# Designing a minibinder against an FeS cluster biogenesis protein

The target is an FeS cluster biogenesis domain-containing protein from Ligilactobacillus agilis.

Target sequence: MYLTVTTEAKEKLAPFADFDLLLDYDDGVGPLSKTGSCTLDGGFRIIAVKPGTYAKDYSETLDSDLGPVRYKDYTDMFMDNNMKLQINPVNKLLKLSGNSSGELTASVAIVDATNN

Starting binder: HLSDQEEKVIKNIFKNAEMRRELEEMRASGKYSEEEVEDFEHELDVRIEPLRKVAAGNPLLRFVFDLVLN

The predicted pose of the binder on its target:
């Protein structure tokens, strides 16, 4: 699998260049999920963490234009083999798309968890 | 023809079945604490629910899920 990241999307993530990035399918599972949430309509978010943080939970690595991005292994079933992170030119929100599925997440949240 | 998503779901179904066999071996060996066994069992439980939900909407995936995990 590979994640292409446009120049404009890289600029949004530039503050986190020295941190690890997680591609998180928010399914209500994991150390960063909200307690008591039953997630039927999960979506992707980008989470920045201190290097090596949550290595057990985010054990897989996705190659990207930002270097390695970690993810929860079983969430690959919600991903395409070729994905793209870009800015929607109309609403200026960060979006994730895949080559087979089309839009995976219309508004990808960037979560700063570097102080955890 | 299987889609990339269908292939990934089937892979994760068989991974869960493999982890179940590993849990059975952990229990039979007597080498692991109750907490270690419970932690592994919890990991299986959190993985199976997403699989069941995704499989329910696709007849092929439901068949494979039922055959392998039920």
């Amino acid at each position: 699998m590979y994640l292409t990241v446009t120049t404009e999307a890289k600029e949004k993530l530039a503050p986190f260049a020295d941190f690890d990035l997680l591609l998180d399918y928010d399914d209500g599972v994991g150390p960063l999920s909200k307690t008591g949430s039953c997630t039927l309509d999960g979506g992707f978010r980008i989470i920045a963490v201190k290097p090596g943080t949550y290595a057990k939970d985010y054990s897989e690595t996705l190659d990207s234009d930002l270097g390695p991005v970690r993810y929860k292994d079983y969430t690959d079933m919600f991903m395409d083999n070729n994905m793209k992170l870009q800015i929607n030119p109309v609403n200026k929100l960060l979006k994730l798309s895949g080559n087979s599925s089309g839009e995976l997440t219309a508004s990808v949240a960037i979560v700063d968890a570097t102080n955890n | 023809h299987l889609s990339d998503q269908e292939e990934k779901v089937i892979k994760n179904i068989f991974k869960n079945a493999e982890m179940r066999r590993e849990l059975e071996e952990m229990r039979a060996s007597g080498k692991y604490s109750e907490e270690e066994v419970e932690d592994f069992e919890h990991e299986l439980d959190v993985r199976i629910e997403p699989l069941r939900k995704v499989a329910a909407g696709n007849p092929l995936l439901r068949f494979v899920f039922d055959l392998v995990l039920n």

Every structure and every effect on binding described here is a computer prediction, not a measurement.

## Helix 2 at the target's M77

Could L51->I give the binder a tighter hold on the target?

Result: Yes, a tighter hold is predicted. Leucine and isoleucine at this helix 2 position both rest against the target's M77, but the binder's N12 now also reaches M77, and its P50 meets the target's Y74. Branching closer to the backbone may let the neighbouring residues settle in while keeping a nonpolar partner for methionine. The mutation is carried forward.

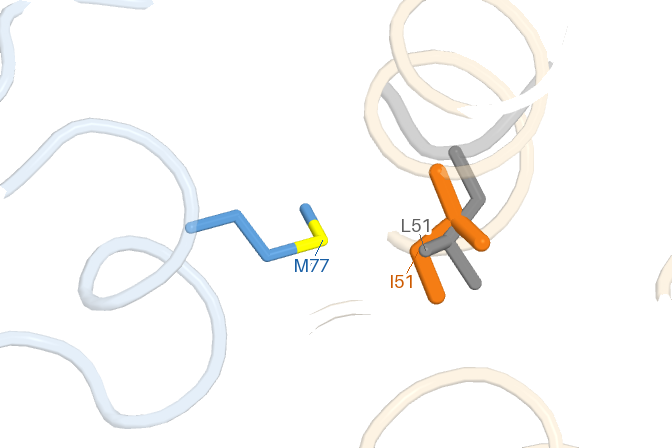
L51->I beside the target's M77, with the old side chain in gray, the new one in orange and target residues in blue. Throughout, dashed lines are the polar contacts of just the one model drawn; the text follows the consensus of the predictions, so the two can differ.

## Charged residues on helix 1

What would you expect if K15->E were applied to the binder?

Result: Expect much weaker binding. In the best design so far, K15 forms a salt bridge with the target's D73. The mutant has no reliable pose to inspect, but swapping attraction for repulsion near that aspartate is a likely cause. K15 stays.

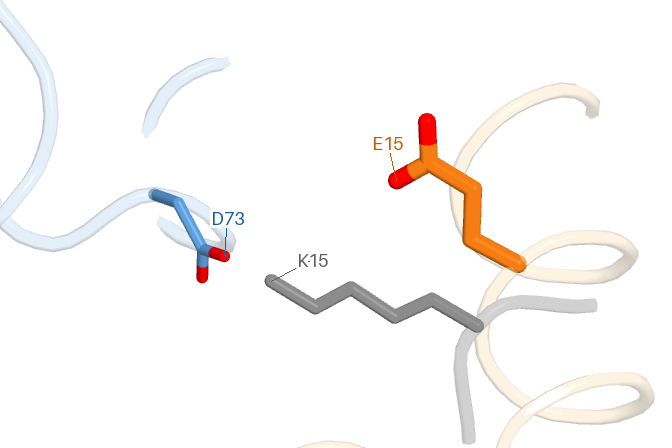
K15->E with the target's D73.

How does the D4->L/K15->E mutant stack up against the best design so far?

Result: Far behind it in predicted binding, again without a dependable pose. Leucine cannot make the hydrogen bond that the binder's D4 forms with the target's N81. However, K15->E is very damaging alone, so the cost of D4->L is unknown. Neither is kept.

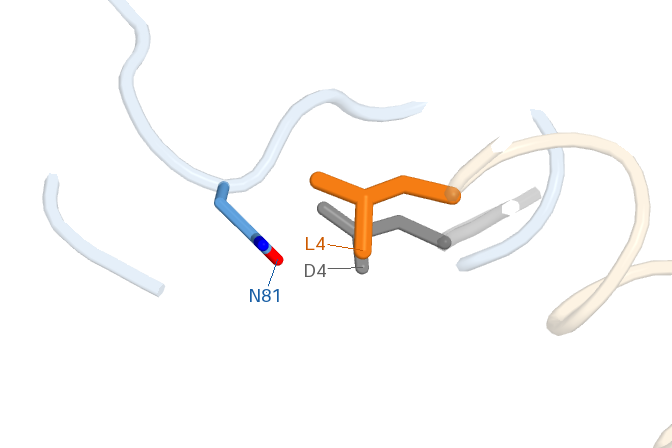
D4->L with the target's N81.

## Contacts with the target's loops

Gain, loss or no change from V46->W?

Result: Essentially no change in predicted binding. V46, on the binder's helix 2, leans on the target's loop residue V29. Tryptophan keeps that contact and extends to G30, so there seems to be room for a large ring but little reward for it. Valine stays.

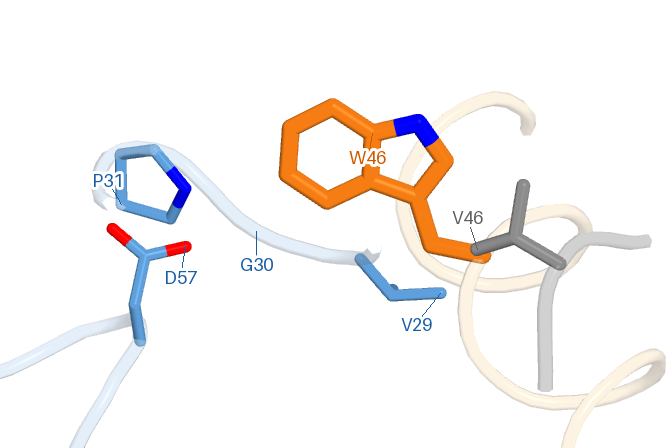
V46->W with the target's V29, G30, P31 and D57.

Might the K8->R mutant be expected to bind the target more poorly?

Result: Yes, poorer binding is expected. K8, on the binder's helix 1, lies against the target's D76 and M77 and hydrogen bonds to N81 and the backbone of M79. Arginine preserves all of this and also touches the target's M1 and D80, so the contacts do not explain the loss. Its broad, flat tip may fit less comfortably than lysine's compact amine. K8 is retained.

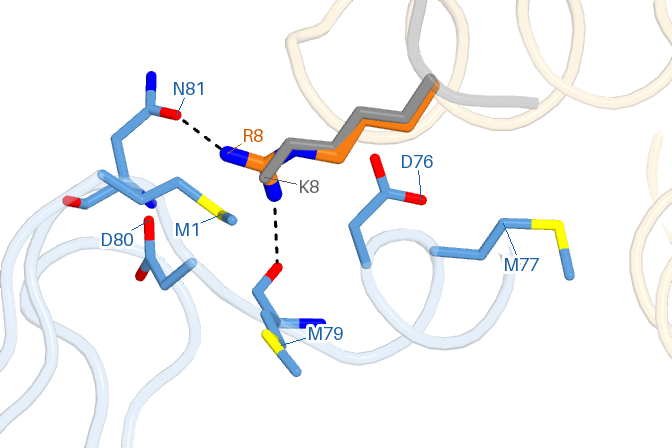
K8->R with the target's M1, D76, M77, M79, D80 and N81.

Could V46->L tighten the binder's hold?

Result: No, the modelled hold stays similar. Leucine touches the target's V29 just as valine does, and the binder's N12 picks up a hydrogen bond to the backbone of the target's Y74 without evident benefit. As with tryptophan, extra nonpolar bulk here seems to add little. The mutation is not adopted.

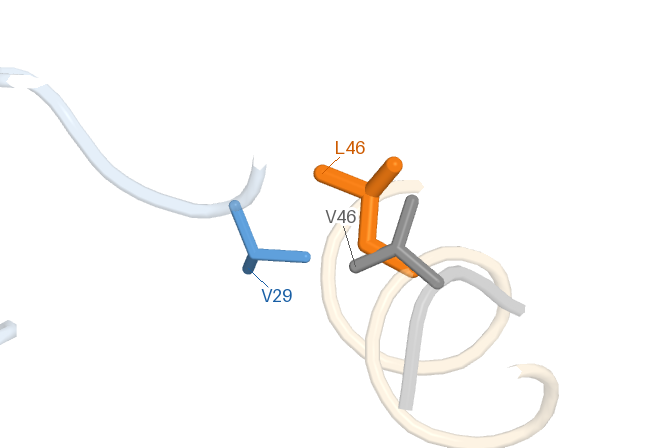
V46->L beside the target's V29.

## Helix 2 near the target's Y74

What would you expect from applying P50->L?

Result: Expect much stronger binding. In the best design so far, proline touches only the target's Y74, whereas leucine reaches D27, Y74 and F78. More of helix 2 engages too: the binder's H42 hydrogen bonds to the backbone of the target's G28, while its E43 meets V29 and its V46 meets D27.

Leucine probably covers the aromatic patch better, and it restores the backbone NH that proline lacks, which may steady the helix. The predicted gain comes even though the binder's K8 loses contact with M77 and its K15 loses the salt bridge to D73. That suggests K15->E suffers more from repulsion than from the missing bridge. P50->L joins L51->I in the best design so far.

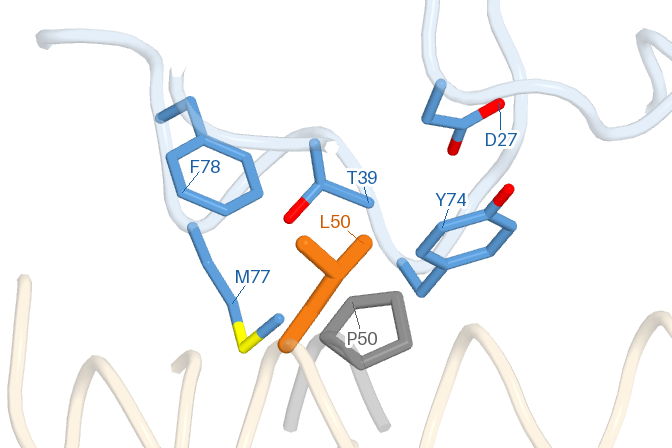
P50->L with the target's D27, T39, Y74, M77 and F78.

How does R47->K compare with the best design so far?

Result: Its predicted binding is far behind. The binder's R47 lies against the target's Y74 and forms a salt bridge with D73. Lysine keeps the tyrosine contact but loses the bridge, and the binder also gives up the H42 bond to the target's G28 and the V46 contact with D27.

The binder's K15 pairs with D73 again, but that does not compensate. Arginine's reach and forked tip appear to hold helix 2 in place in a way that positive charge alone cannot. R47 stays.

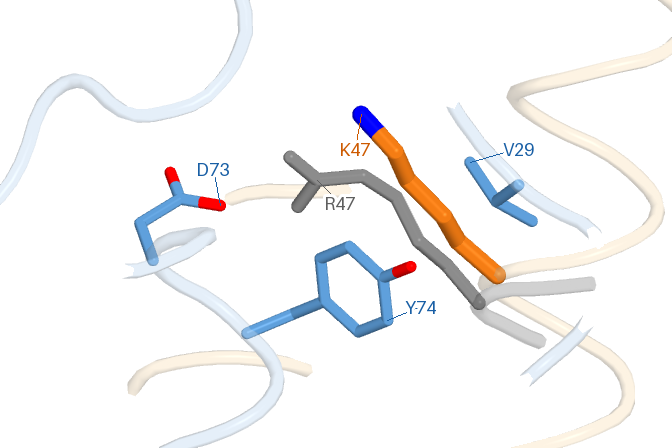
R47->K with the target's V29, D73 and Y74.

## Around the target's D76 and M77

Gain, loss or no change from K8->R, now that L50 is in place?

Result: A large predicted loss. The binder adopts a different pose, in which arginine touches the target's Y74. Lysine's contact with D76 and its hydrogen bonds to N81 and the M79 backbone are gone. Arginine falls short in both designs, suggesting that this site reads shape as well as charge. It is set aside again.

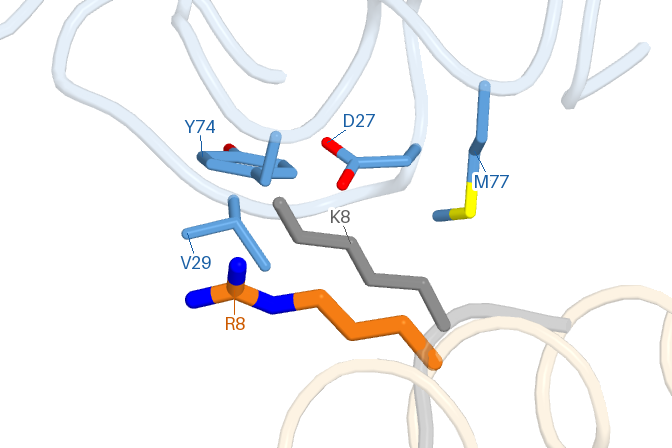
K8->R with the target's D27, V29, Y74 and M77, the old binder laid onto the new pose.

Might the I51->F mutant be expected to bind more poorly?

Result: Yes, far poorer binding is expected, and no convincing pose emerges. The binder's I51 sits against the target's M77, where leucine also fits. Phenylalanine is nonpolar too, so the likely trouble is a rigid ring too large for the space. I51 remains.

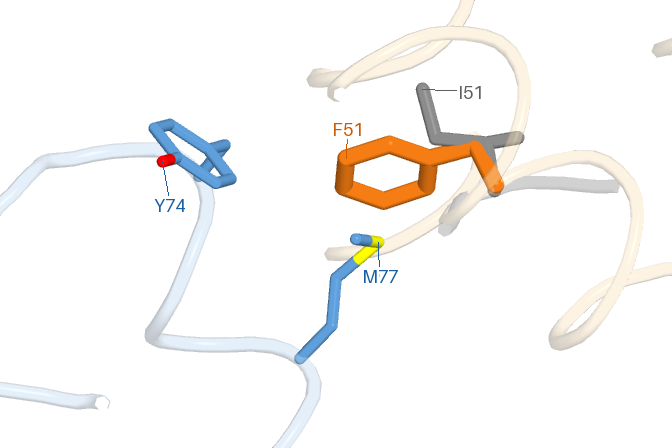
I51->F laid onto the earlier design's pose, with the target's Y74 and M77.

Could K8->D give the binder a firmer grip?

Result: No, the predicted grip is far looser, with no trustworthy pose. Aspartate is much shorter than lysine and cannot donate its hydrogen bonds to the target's N81 and M79 backbone. It would also bring negative charge toward the target's D76, which probably makes matters worse. Lysine is kept.

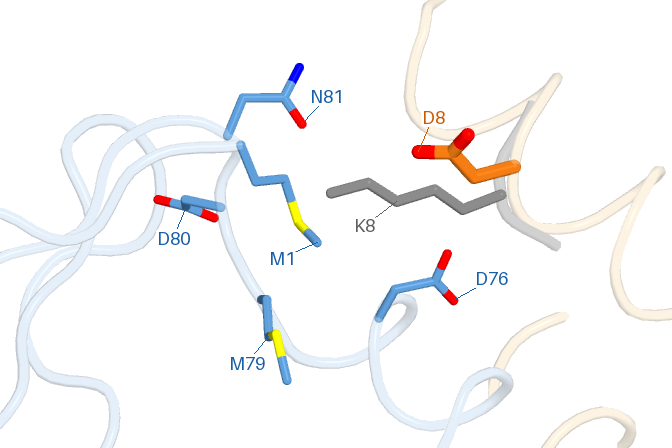
K8->D laid onto the earlier design's pose, with the target's M1, D76, M79, D80 and N81.

## Along both helices

What would you expect if N16->A/V54->L were applied?

Result: Expect stronger binding. On the binder's helix 2, V54 touches only the target's F78, while the longer leucine spans M77 and F78. The binder's K8 also regains its contact with M77.

Position 16, on helix 1, has no lasting contact with the target as either residue, though alanine generally favors a helix more than asparagine does. Fuller cover of the nonpolar patch is a plausible explanation, but neither mutation is tested alone, so the credit cannot be divided. Both are carried forward.

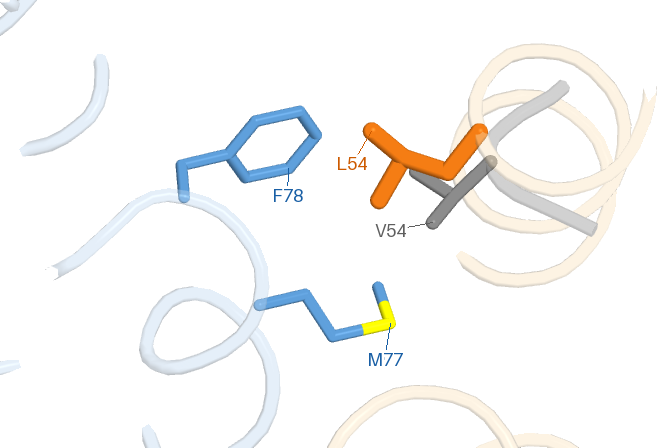
V54->L beside the target's M77 and F78.

How does E43->L/V46->L stack up against the best design so far?

Result: Far behind it in computed binding. The binder's E43 rests on the target's V29 but sits close to the like-charged D73. Leucine removes that charge, yet only grazes the target's V29 and Y74. At binder position 46, leucine keeps V29 but trades D27 for C38, and the binder's H42 loses its hydrogen bond to G28.

The pair seems to unseat this part of helix 2 from the target's loop. V46->L is roughly neutral in the earlier design, but that design lacks the D27 contact, so E43->L cannot be singled out. Neither is kept.

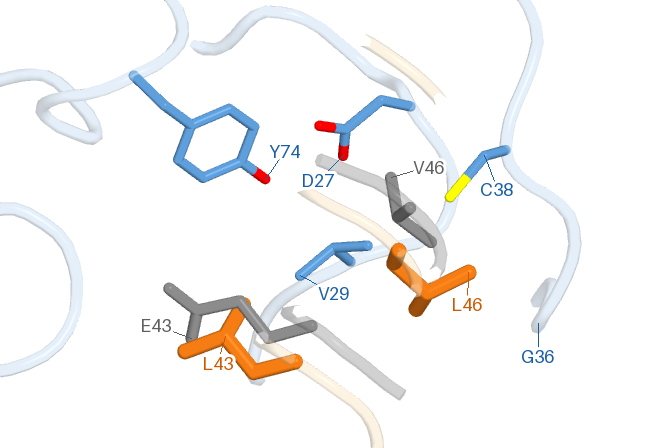
E43->L/V46->L with the target's D27, V29, G36, C38 and Y74.

Gain, loss or no change from D4->H/R47->D?

Result: A large predicted loss, with no credible pose. The binder's D4 hydrogen bonds to the target's N81, and its R47 pairs with D73 while lying against Y74. Aspartate at 47 would replace that salt bridge with repulsion. Since even lysine fares badly there, R47->D is the likelier cause, though the effect of D4->H is not isolated. Both are dropped.

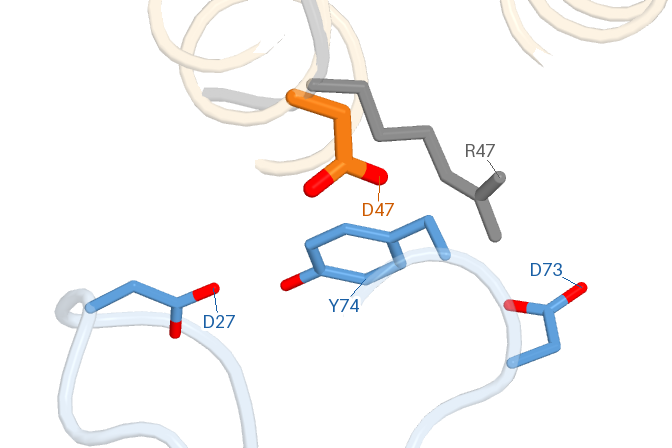
R47->D laid onto the earlier design's pose, with the target's D27, D73 and Y74.

## Helix 1 at the target's M79 and N81

Might the K8->V mutant be expected to bind more poorly?

Result: Yes, much poorer binding is expected, and the pose becomes uncertain. The binder's K8 lies along the target's D76 and M77, with its amine bonding to N81 and the M79 backbone. Valine is short and has no polar tip, so it presumably cannot do both jobs. K8 stays.

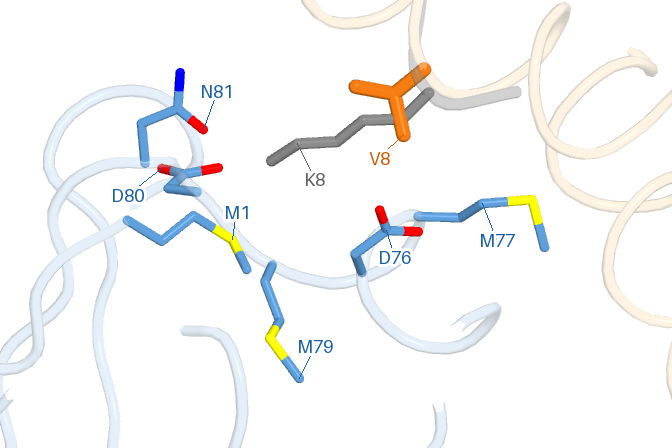
K8->V laid onto the earlier design's pose, with the target's M1, D76, M77, M79, D80 and N81.

Could K8->I give the binder a tighter hold?

Result: No, a far looser hold is predicted, again with no reliable pose. Isoleucine offers more nonpolar surface than valine but still cannot hydrogen bond to the target's M79 or N81. Together with the other substitutions here, this points to a need for lysine's slender chain and charged tip in combination. The mutation is not kept.

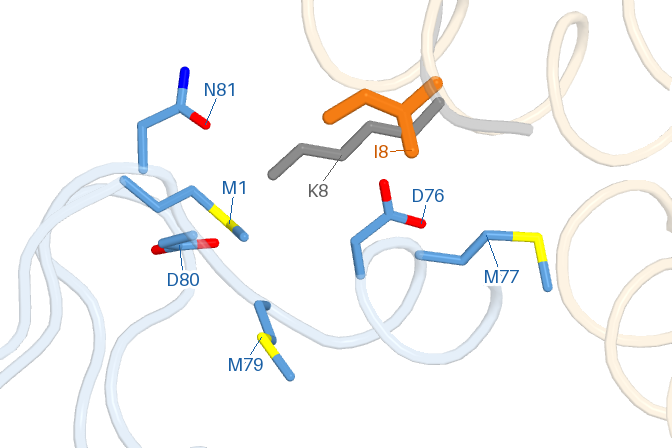
K8->I laid onto the earlier design's pose, with the target's M1, D76, M77, M79, D80 and N81.

## What the target wants from a binder

The best design overall carries N16->A/P50->L/L51->I/V54->L. It is predicted to bind far better than the starting binder, and its interface is modelled with confidence.

Final binder: HLSDQEEKVIKNIFKAAEMRRELEEMRASGKYSEEEVEDFEHELDVRIELIRKLAAGNPLLRFVFDLVLN

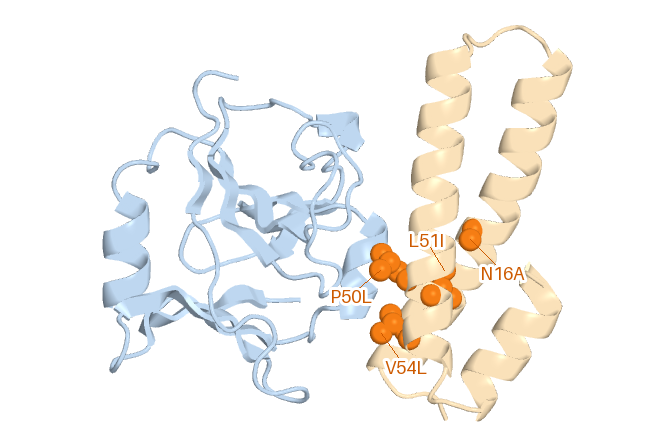
The whole final complex, with the target in pale blue, the binder in pale orange and the side chains that differ from the start as orange spheres.

The predictions favor medium-sized aliphatic side chains on helix 2, covering the target's aromatic and methionine patch. The binder's L50 meets Y25, Y74 and F78, its I51 meets M77, and its L54 meets M77 and F78. Leucine in place of proline at 50 gives the largest predicted gain, while the gain with L54 is shared with A16.

Around that patch, the predictions favor specific positive residues: lysine at binder position 8 for the target's D76, M79 backbone and N81, and arginine at 47 for D73 and Y74. On helix 1, the binder's K11 and N12 also bond to D76, its D4 bonds to N81, and its Q5 and V9 engage M77, although none of these is tested alone. The binder's H42, E43 and V46 hold the target's loop from D27 to V29, where extra bulk at 46 brings no predicted benefit.

The modelling argues against negative charge at binder positions 8, 15 and probably 47, which face the target's aspartates. It also disfavors short nonpolar residues at 8, phenylalanine at 51 and leucines at 43 and 46 together. Even exchanging lysine and arginine at 8 or 47 is predicted to weaken binding, so those side chains appear to need the right shape as well as the right charge.